Designing a minibinder for a Sulfolobaceae DUF371 protein

The surface that this binder covers is made up of helices, neighbouring strands and loops, and the target's C-terminal tail, with nonpolar side chains set among charged and polar ones. The target is a DUF371 domain-containing protein from Sulfolobaceae, and the 70-residue minibinder meets it mainly through its own second and third helices.

Target sequence: MISYDSFTIYGHHNVLALHETTLEFTKENFLTPRGDCIIGINSTKAIKDLDNKVKEILKNNGYGYVILKVGNYLDIIKGRGDEKLTFSNEIKMIIRKSTFISDSTLLIKADKSAKDINRDIINLLKQGNKGLVTVIASDIPLKDEEVLRIFVNFNPSI

Starting binder sequence: MDYRARIEEIKKMKDPAKKLLALLKLRKAFNAAMRAKGLENMLGSDKEIASMIDDMIQEIQRAMQEEARQ

Predicted starting complex, target first:
């Protein structure tokens, strides 16, 4: 069982993307250098707004894949869902390398935090460019090429 | 790394999704190397390699999307 959802984020000149354990998207319209986990502001979705099938799969210990597309660049973040995820925060969502769960946690045990994102993407976000975020949830683990195939089929243009 | 040789290996790949993944990884590595070298120190051959990789990525993405619609 596979489901996906996508939403838009916007960069900001204060995007640093230096946080070693987390990565955040927020609906808020401001960012200071202290927010070094935030890579996108003015997000069109917070964690509460994600598709219900995506939430259901992740809450049932699913596998999560977050694809970040900015300009012609892609990055893939892999992580796990958990039965304790609430999907209740109305403002933001956070990907974590740790197992910590808050009301905004999307994935735990992630392979990438803000520090690990492709610097070509971060440089474009620092210029204020928008990005497309796609969340894929699966009840079985997916290979990188399977994730990429789903993303390309979902994305109507390059 | 010999980027031209790697490009030729990728051209021979049959699975479009694996090919695209290999190209994305190659571009990331190439761009990181160019930043470390200093962008002002890029040679014409470096710029040619950058264009080849970008063109191949765009072409394979378009082909995959066209195949999926059929």
């Amino acid at each position: 069982m596979i489901s996906y959802d996508s939403f838009t984020i916007y960069g900001h000149h204060n995007v640093l993307a230096l946080h070693e354990t987390t990565l955040e998207f927020t609906k808020e319209n401001f960012l200071t250098p202290r927010g070094d986990c935030i890579i996108g502001i003015n997000s069109t979705k917070a964690i509460k707004d994600l598709d219900n099938k995506v939430k259901e799969i992740l809450k049932n210990n699913g596998y999560g894949y977050v694809i970040l597309k900015v300009g012609n660049y892609l990055d893939i973040i892999k992580g796990r869902g958990d039965e304790k995820l609430t999907f209740s925060n109305e403002i933001k969502m956070i990907i974590r390398k740790s197992t910590f769960i808050s009301d905004s946690t999307l994935l735990i045990k992630a392979d990438k935090s803000a520090k690990d994102i492709n610097r070509d993407i971060i440089n474009l976000l620092k210029q204020g460019n928008k990005g497309l975020v796609t969340v894929i949830a699966s009840d079985i683990p997916l290979k990188d090429e399977e994730v990429l195939r789903i993303f390309v089929n979902f994305n109507p243009s390059i | 790394m010999d980027y031209r040789a790697r490009i030729e290996e990728i051209k021979k790949m049959k699975d479009p999704a694996k090919k695209l993944l290999a190209l994305l990884k190659l571009r990331k590595a190439f761009n990181a190397a160019m930043r470390a070298k200093g962008l002002e120190n890029m040679l014409g051959s470096d710029k040619e390699i950058a264009s080849m990789i970008d063109d191949m990525i765009q072409e394979i993405q378009r082909a995959m999307q066209e195949e999926a619609r059929q």

All structures and outcomes are computed rather than measured, with each effect judged by comparing the scores of predicted interfaces. Each candidate carries substitutions in the binder and is compared with the design it is made from, the current lead. At first, that is the starting design.

Q: What does K18M do in helix 2?

A: Predicted binding is about the same, and the starting design remains the lead. Methionine rests against target E145 as lysine does, which suggests that this contact does not need a positive charge. Elsewhere, binder Q65 loses its hydrogen bond to the backbone of target N155, at no evident cost.

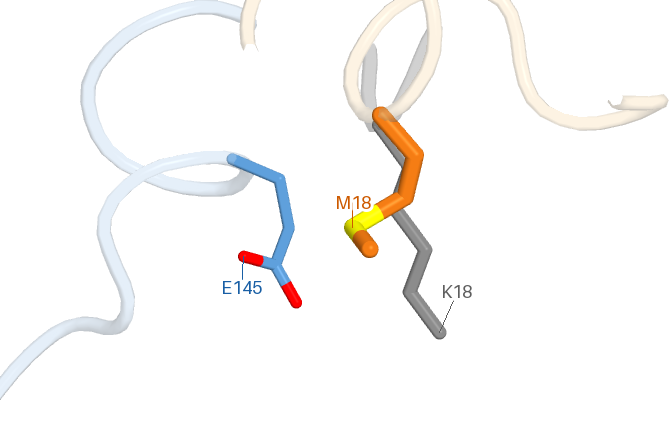
K18M beside target E145, with the old side chain in gray, the new one in orange and the target in blue. Here and below, any dashes link polar atoms that lie close in one sampled model; only those that persist from model to model count as bonds in the text.

Q: How does M64V, in helix 3, fare?

A: It is predicted to impair binding severely and is dropped. In the lead, M64 lies against target V152. With valine, the binder cannot be placed reliably on the target, so its new contacts are unknown. A short, branched side chain may fail to reach as far as methionine, and valine is also less suited to a helix.

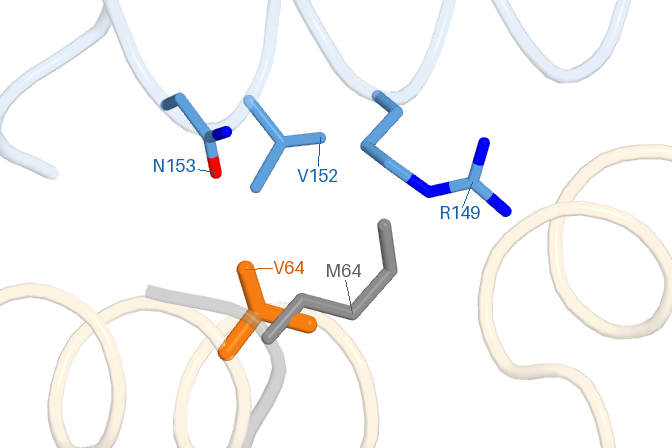
M64V, with the candidate overlaid on the lead's pose, near target R149, V152 and N153.

Q: What happens with Q65I and A68I together, near the end of helix 3?

A: Predicted affinity hardly moves, so neither is kept. Q65 touches target V152 and hydrogen bonds to the N155 backbone, whereas I65 meets target P156. At position 68, isoleucine keeps alanine's contact with target N153 and also reaches V152. In helix 2, binder L21 picks up target E145 while binder L24 loses target L148. The gains and losses may simply balance.

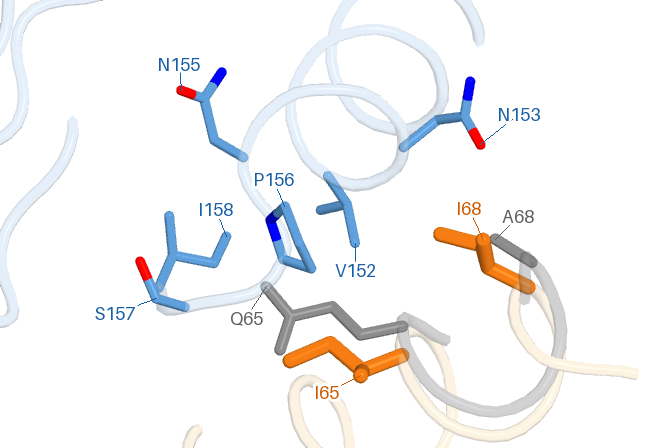
Q65I and A68I with target V152, N153 and N155 through I158.

Q: What about Q61I combined with Q65W in the same helix?

A: This candidate is level with the lead by the score and is set aside. Q61 only grazes target L74 and V152, while I61 settles against target I158. W65 exchanges glutamine's contacts with target V152 and N155 for P156. Together, these nonpolar contacts with the tail bring no net advantage.

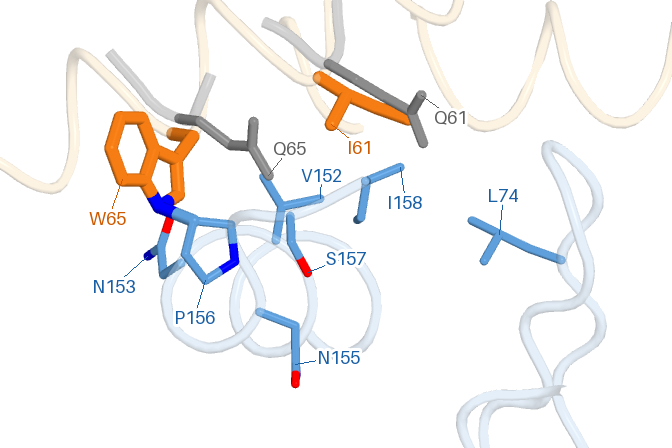
Q61I and Q65W with target L74, V152, N153 and N155 through I158.

Q: Does M1V, at the binder's N-terminus, make a difference?

A: It is expected neither to help nor to hurt, and the lead stays. Position 1 lies in a loop, where neither methionine nor valine makes lasting contact with the target.

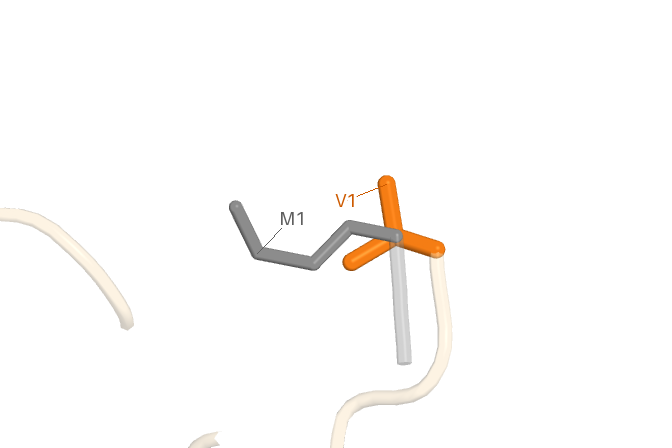
M1V, with no target residue near enough to be drawn.

Q: What follows from L21H and R35K, both in helix 2?

A: Predicted binding is far weaker, and both are discarded. In the lead, L21 sits against target D144 and L148, and R35 forms a salt bridge with target D120. The candidate has no dependable bound arrangement to compare. Polar histidine may be a poor partner for L148, and lysine keeps the charge but has less reach than arginine. Either substitution, or both, could be responsible.

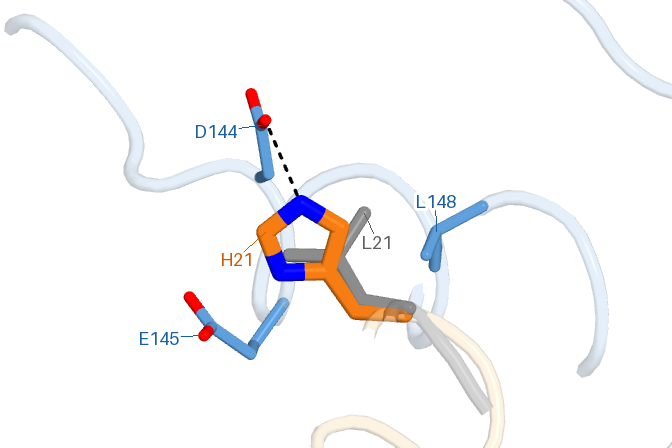
L21H near target D144, E145 and L148.

Q: How does K18R, in helix 2, compare with the current lead?

A: Predicted affinity is essentially unchanged, so lysine stays. Arginine keeps the contact with target E145 and adds a salt bridge to it. Meanwhile binder L24 loses target L148, and binder Q65 loses its bond to the target N155 backbone. Those losses may offset the bridge, or the bridge may be worth little in competition with water.

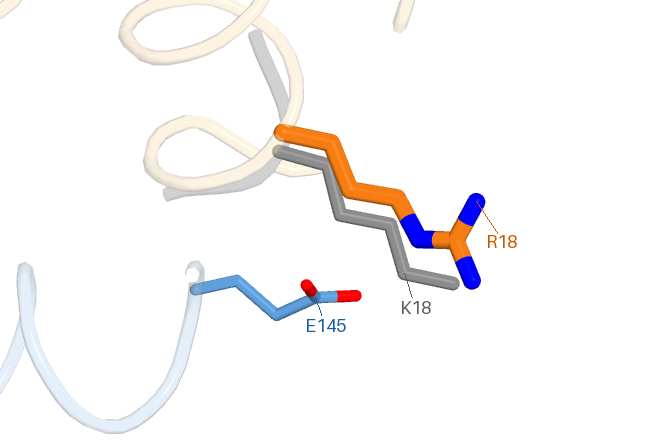
K18R beside target E145.

Q: What is the effect of L20M with L21Y in helix 2?

A: The pair is predicted to impair binding and is not kept. L20 rests on target L148, but M20 only brushes target L74 and L148. Y21 retains leucine's contacts with target D144 and L148 and adds a hydrogen bond to D144. Looser packing at position 20 may outweigh that bond, although the bulk of tyrosine could also be at fault.

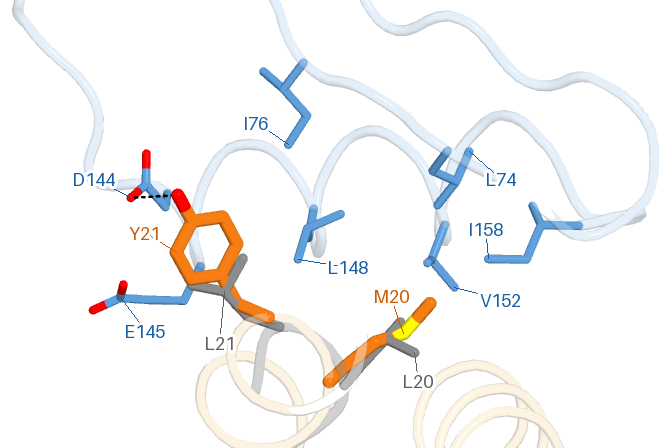
L20M and L21Y among target residues including L74, D144, E145 and L148.

Q: What do A17S in helix 2 and A68P in helix 3 do together?

A: Predicted affinity is lower, so both alanines stay. A17 touches target E145 and R149, while serine keeps only R149. Proline loses alanine's contact with target N153, and nearby binder Q65 lets go of target V152 and N155. A new hydrogen bond from binder R27 to target N72 does not make up the difference. Proline may distort the end of the helix, but its effect cannot be separated from serine's.

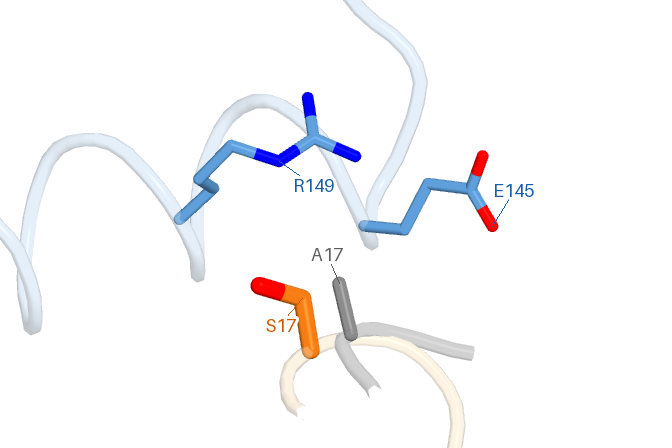
A17S with target E145 and R149.

Q: How does Q61M, in helix 3, perform by itself?

A: It is predicted to improve binding, and this candidate becomes the current lead. Where glutamine only skims target L74 and V152, methionine packs against L74 and I158. Its flexible, nonpolar side chain appears to span the space between the target's strand and tail. The earlier isoleucine engages I158 without L74, which may explain the difference, though that candidate also carries Q65W.

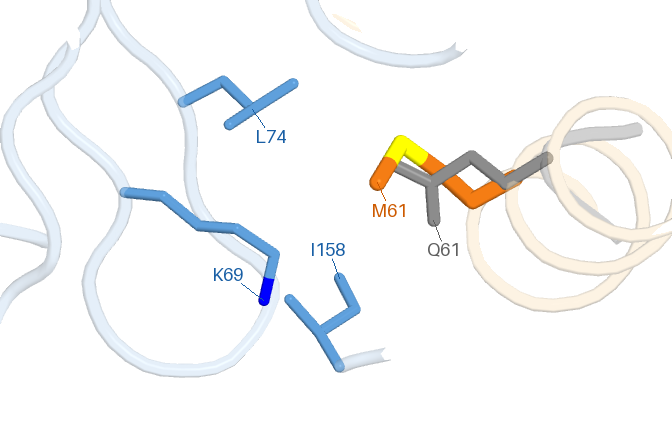
Q61M with target K69, L74 and I158.

Q: With M61 in place, what comes of I57L and A68N in helix 3?

A: This candidate is far inferior by the score and is dropped. Position 57 makes only faint contact with target N72 before and after. N68 gives up alanine's contact with target N153 and merely grazes F154 and N155.

The whole binder also shifts, bringing its D15 near the like charge of target E145. Binder A17 loses target E145, binder L24 loses target L148, and binder N31 loses its hydrogen bond to target D120. In return, binder L21 meets target E145 and binder R27 gains a hydrogen bond to target N72. The shift plausibly accounts for the loss, but the contacts do not show which substitution causes it.

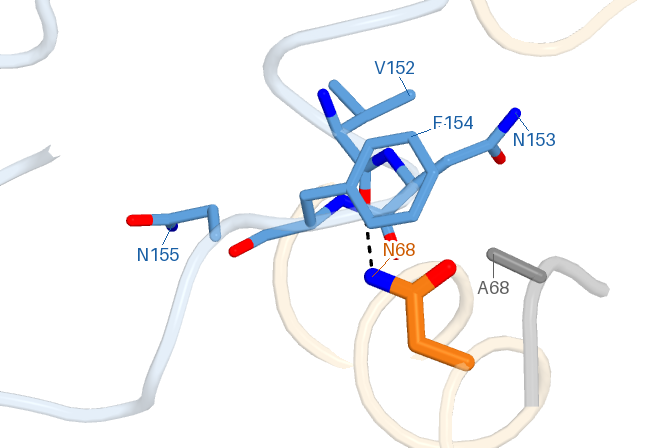
A68N near target V152, N153, F154 and N155.

Q: And A68G alone, at the end of helix 3?

A: Predicted binding stays much the same, and alanine is retained. Without alanine's methyl group, the contact with target N153 nearly disappears. That contact therefore seems to contribute little, and its loss alone is unlikely to explain the candidates carrying A68P or A68N.

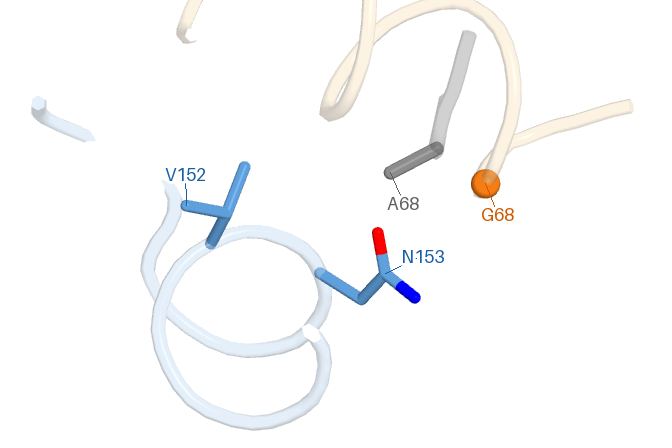
A68G beside target V152 and N153.

Q: What does Q65E, which adds a negative charge to helix 3, change?

A: The score is comparable to the lead's, so glutamine stays. In this lead, Q65 lies against target V152 and I158. Glutamate instead meets target P156 and S157 and hydrogen bonds to the S157 backbone. The tail seems to accept several arrangements here without favoring any.

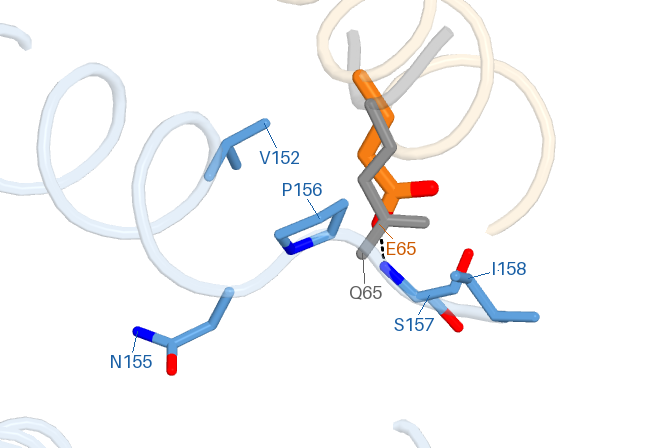
Q65E with target V152 and N155 through I158.

Q: What results from K28N in helix 2 together with M61Q in helix 3?

A: The combination is expected to hurt binding, and the lead stands. K28 sits near the like charge of target K112, and asparagine removes that pairing while forming a hydrogen bond to target N118. However, restoring glutamine at 61 reduces methionine's packing with target L74 and I158 to glancing contact. Given the result for Q61M alone, this reversal is the likely cause, and the effect of K28N remains unknown.

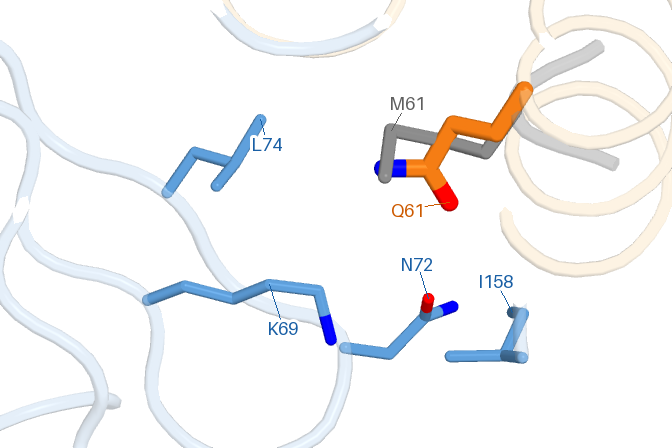
M61Q with target K69, N72, L74 and I158.

Q: How do the neighbouring helix 2 substitutions R27Q and K28R turn out?

A: Predicted binding is stronger, and both join M61 in the new lead. Q27 preserves arginine's hydrogen bond to the target N72 backbone and its contact with target Y73. R28 is still near target K112, but it now forms a salt bridge with target D75, hydrogen bonds to the D116 backbone and rests against N118. Elsewhere, binder Q58 gains a hydrogen bond to target N72 and binder M64 reaches target R149, while binder M61 loses target L74.

Arginine's broad guanidinium group can engage several partners at once, which makes R28 a plausible contributor. Neither substitution is tested alone, though, so the gain belongs to the pair.

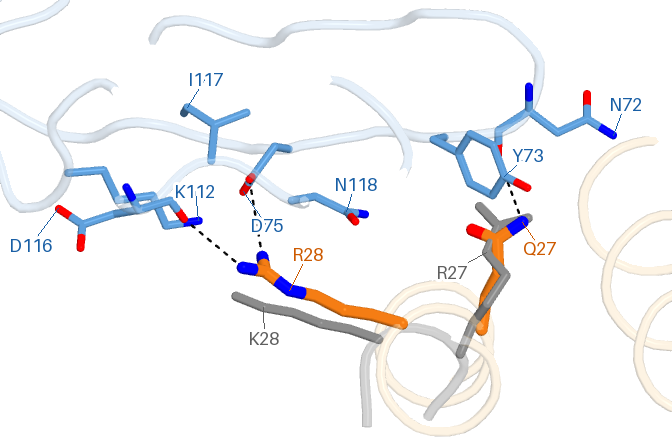
R27Q and K28R with target N72, Y73, D75, K112, D116, I117 and N118.

Q: What happens when K18Y and N31R are made in helix 2?

A: Predicted affinity is about equal to the current lead's, and neither is carried forward. Tyrosine leans on target E145 just as lysine does. R31 stays in contact with target D120 but trades asparagine's hydrogen bond to it for one to target Y73, which it also touches. Binder M61 gains contact with target V152. The new interactions appear to be worth about as much as the old.

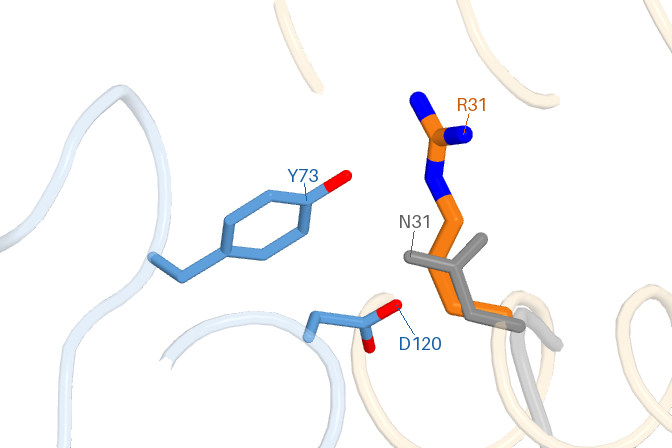
N31R with target Y73 and D120.

The best design overall carries R27Q, K28R and Q61M. Its predicted binding is far stronger than that of the starting design, and its interface is modelled with confidence.

Final binder sequence: MDYRARIEEIKKMKDPAKKLLALLKLQRAFNAAMRAKGLENMLGSDKEIASMIDDMIQEIMRAMQEEARQ

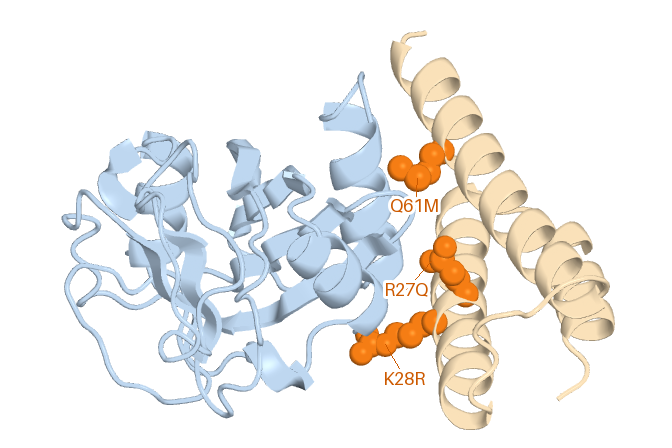
The whole final complex, with the target in pale blue, the binder in pale orange and the side chains changed by R27Q, K28R and Q61M as orange spheres.

Against this target, the predictions favor nonpolar side chains over target L74, L148, V152 and I158. Binder L20, L21 and L24 supply them from helix 2, and M61 and M64 from helix 3. The evidence is clearest for the long, flexible methionines, since single substitutions favor methionine over glutamine at 61 and over valine at 64.

Around that patch, the predictions favor matched polar partners. Binder Q27 and R28 are favored as a pair, with glutamine at target N72 and Y73 and arginine reaching target D75, D116 and N118. The best design also has a salt bridge from binder D15 to target R149, and hydrogen bonds from binder N31 and Q58 to target D120 and N72 respectively, though none is tested in isolation. Binder positions 18 and 65 accept varied side chains without a predicted gain, and 68 tolerates glycine or, alongside Q65I, isoleucine.

The predictions argue against shortening M64 to valine or returning position 61 to glutamine. They also disfavor L21H with R35K, L20M with L21Y, A17S with A68P, and I57L with A68N, although in each pair the cost cannot be assigned to one substitution.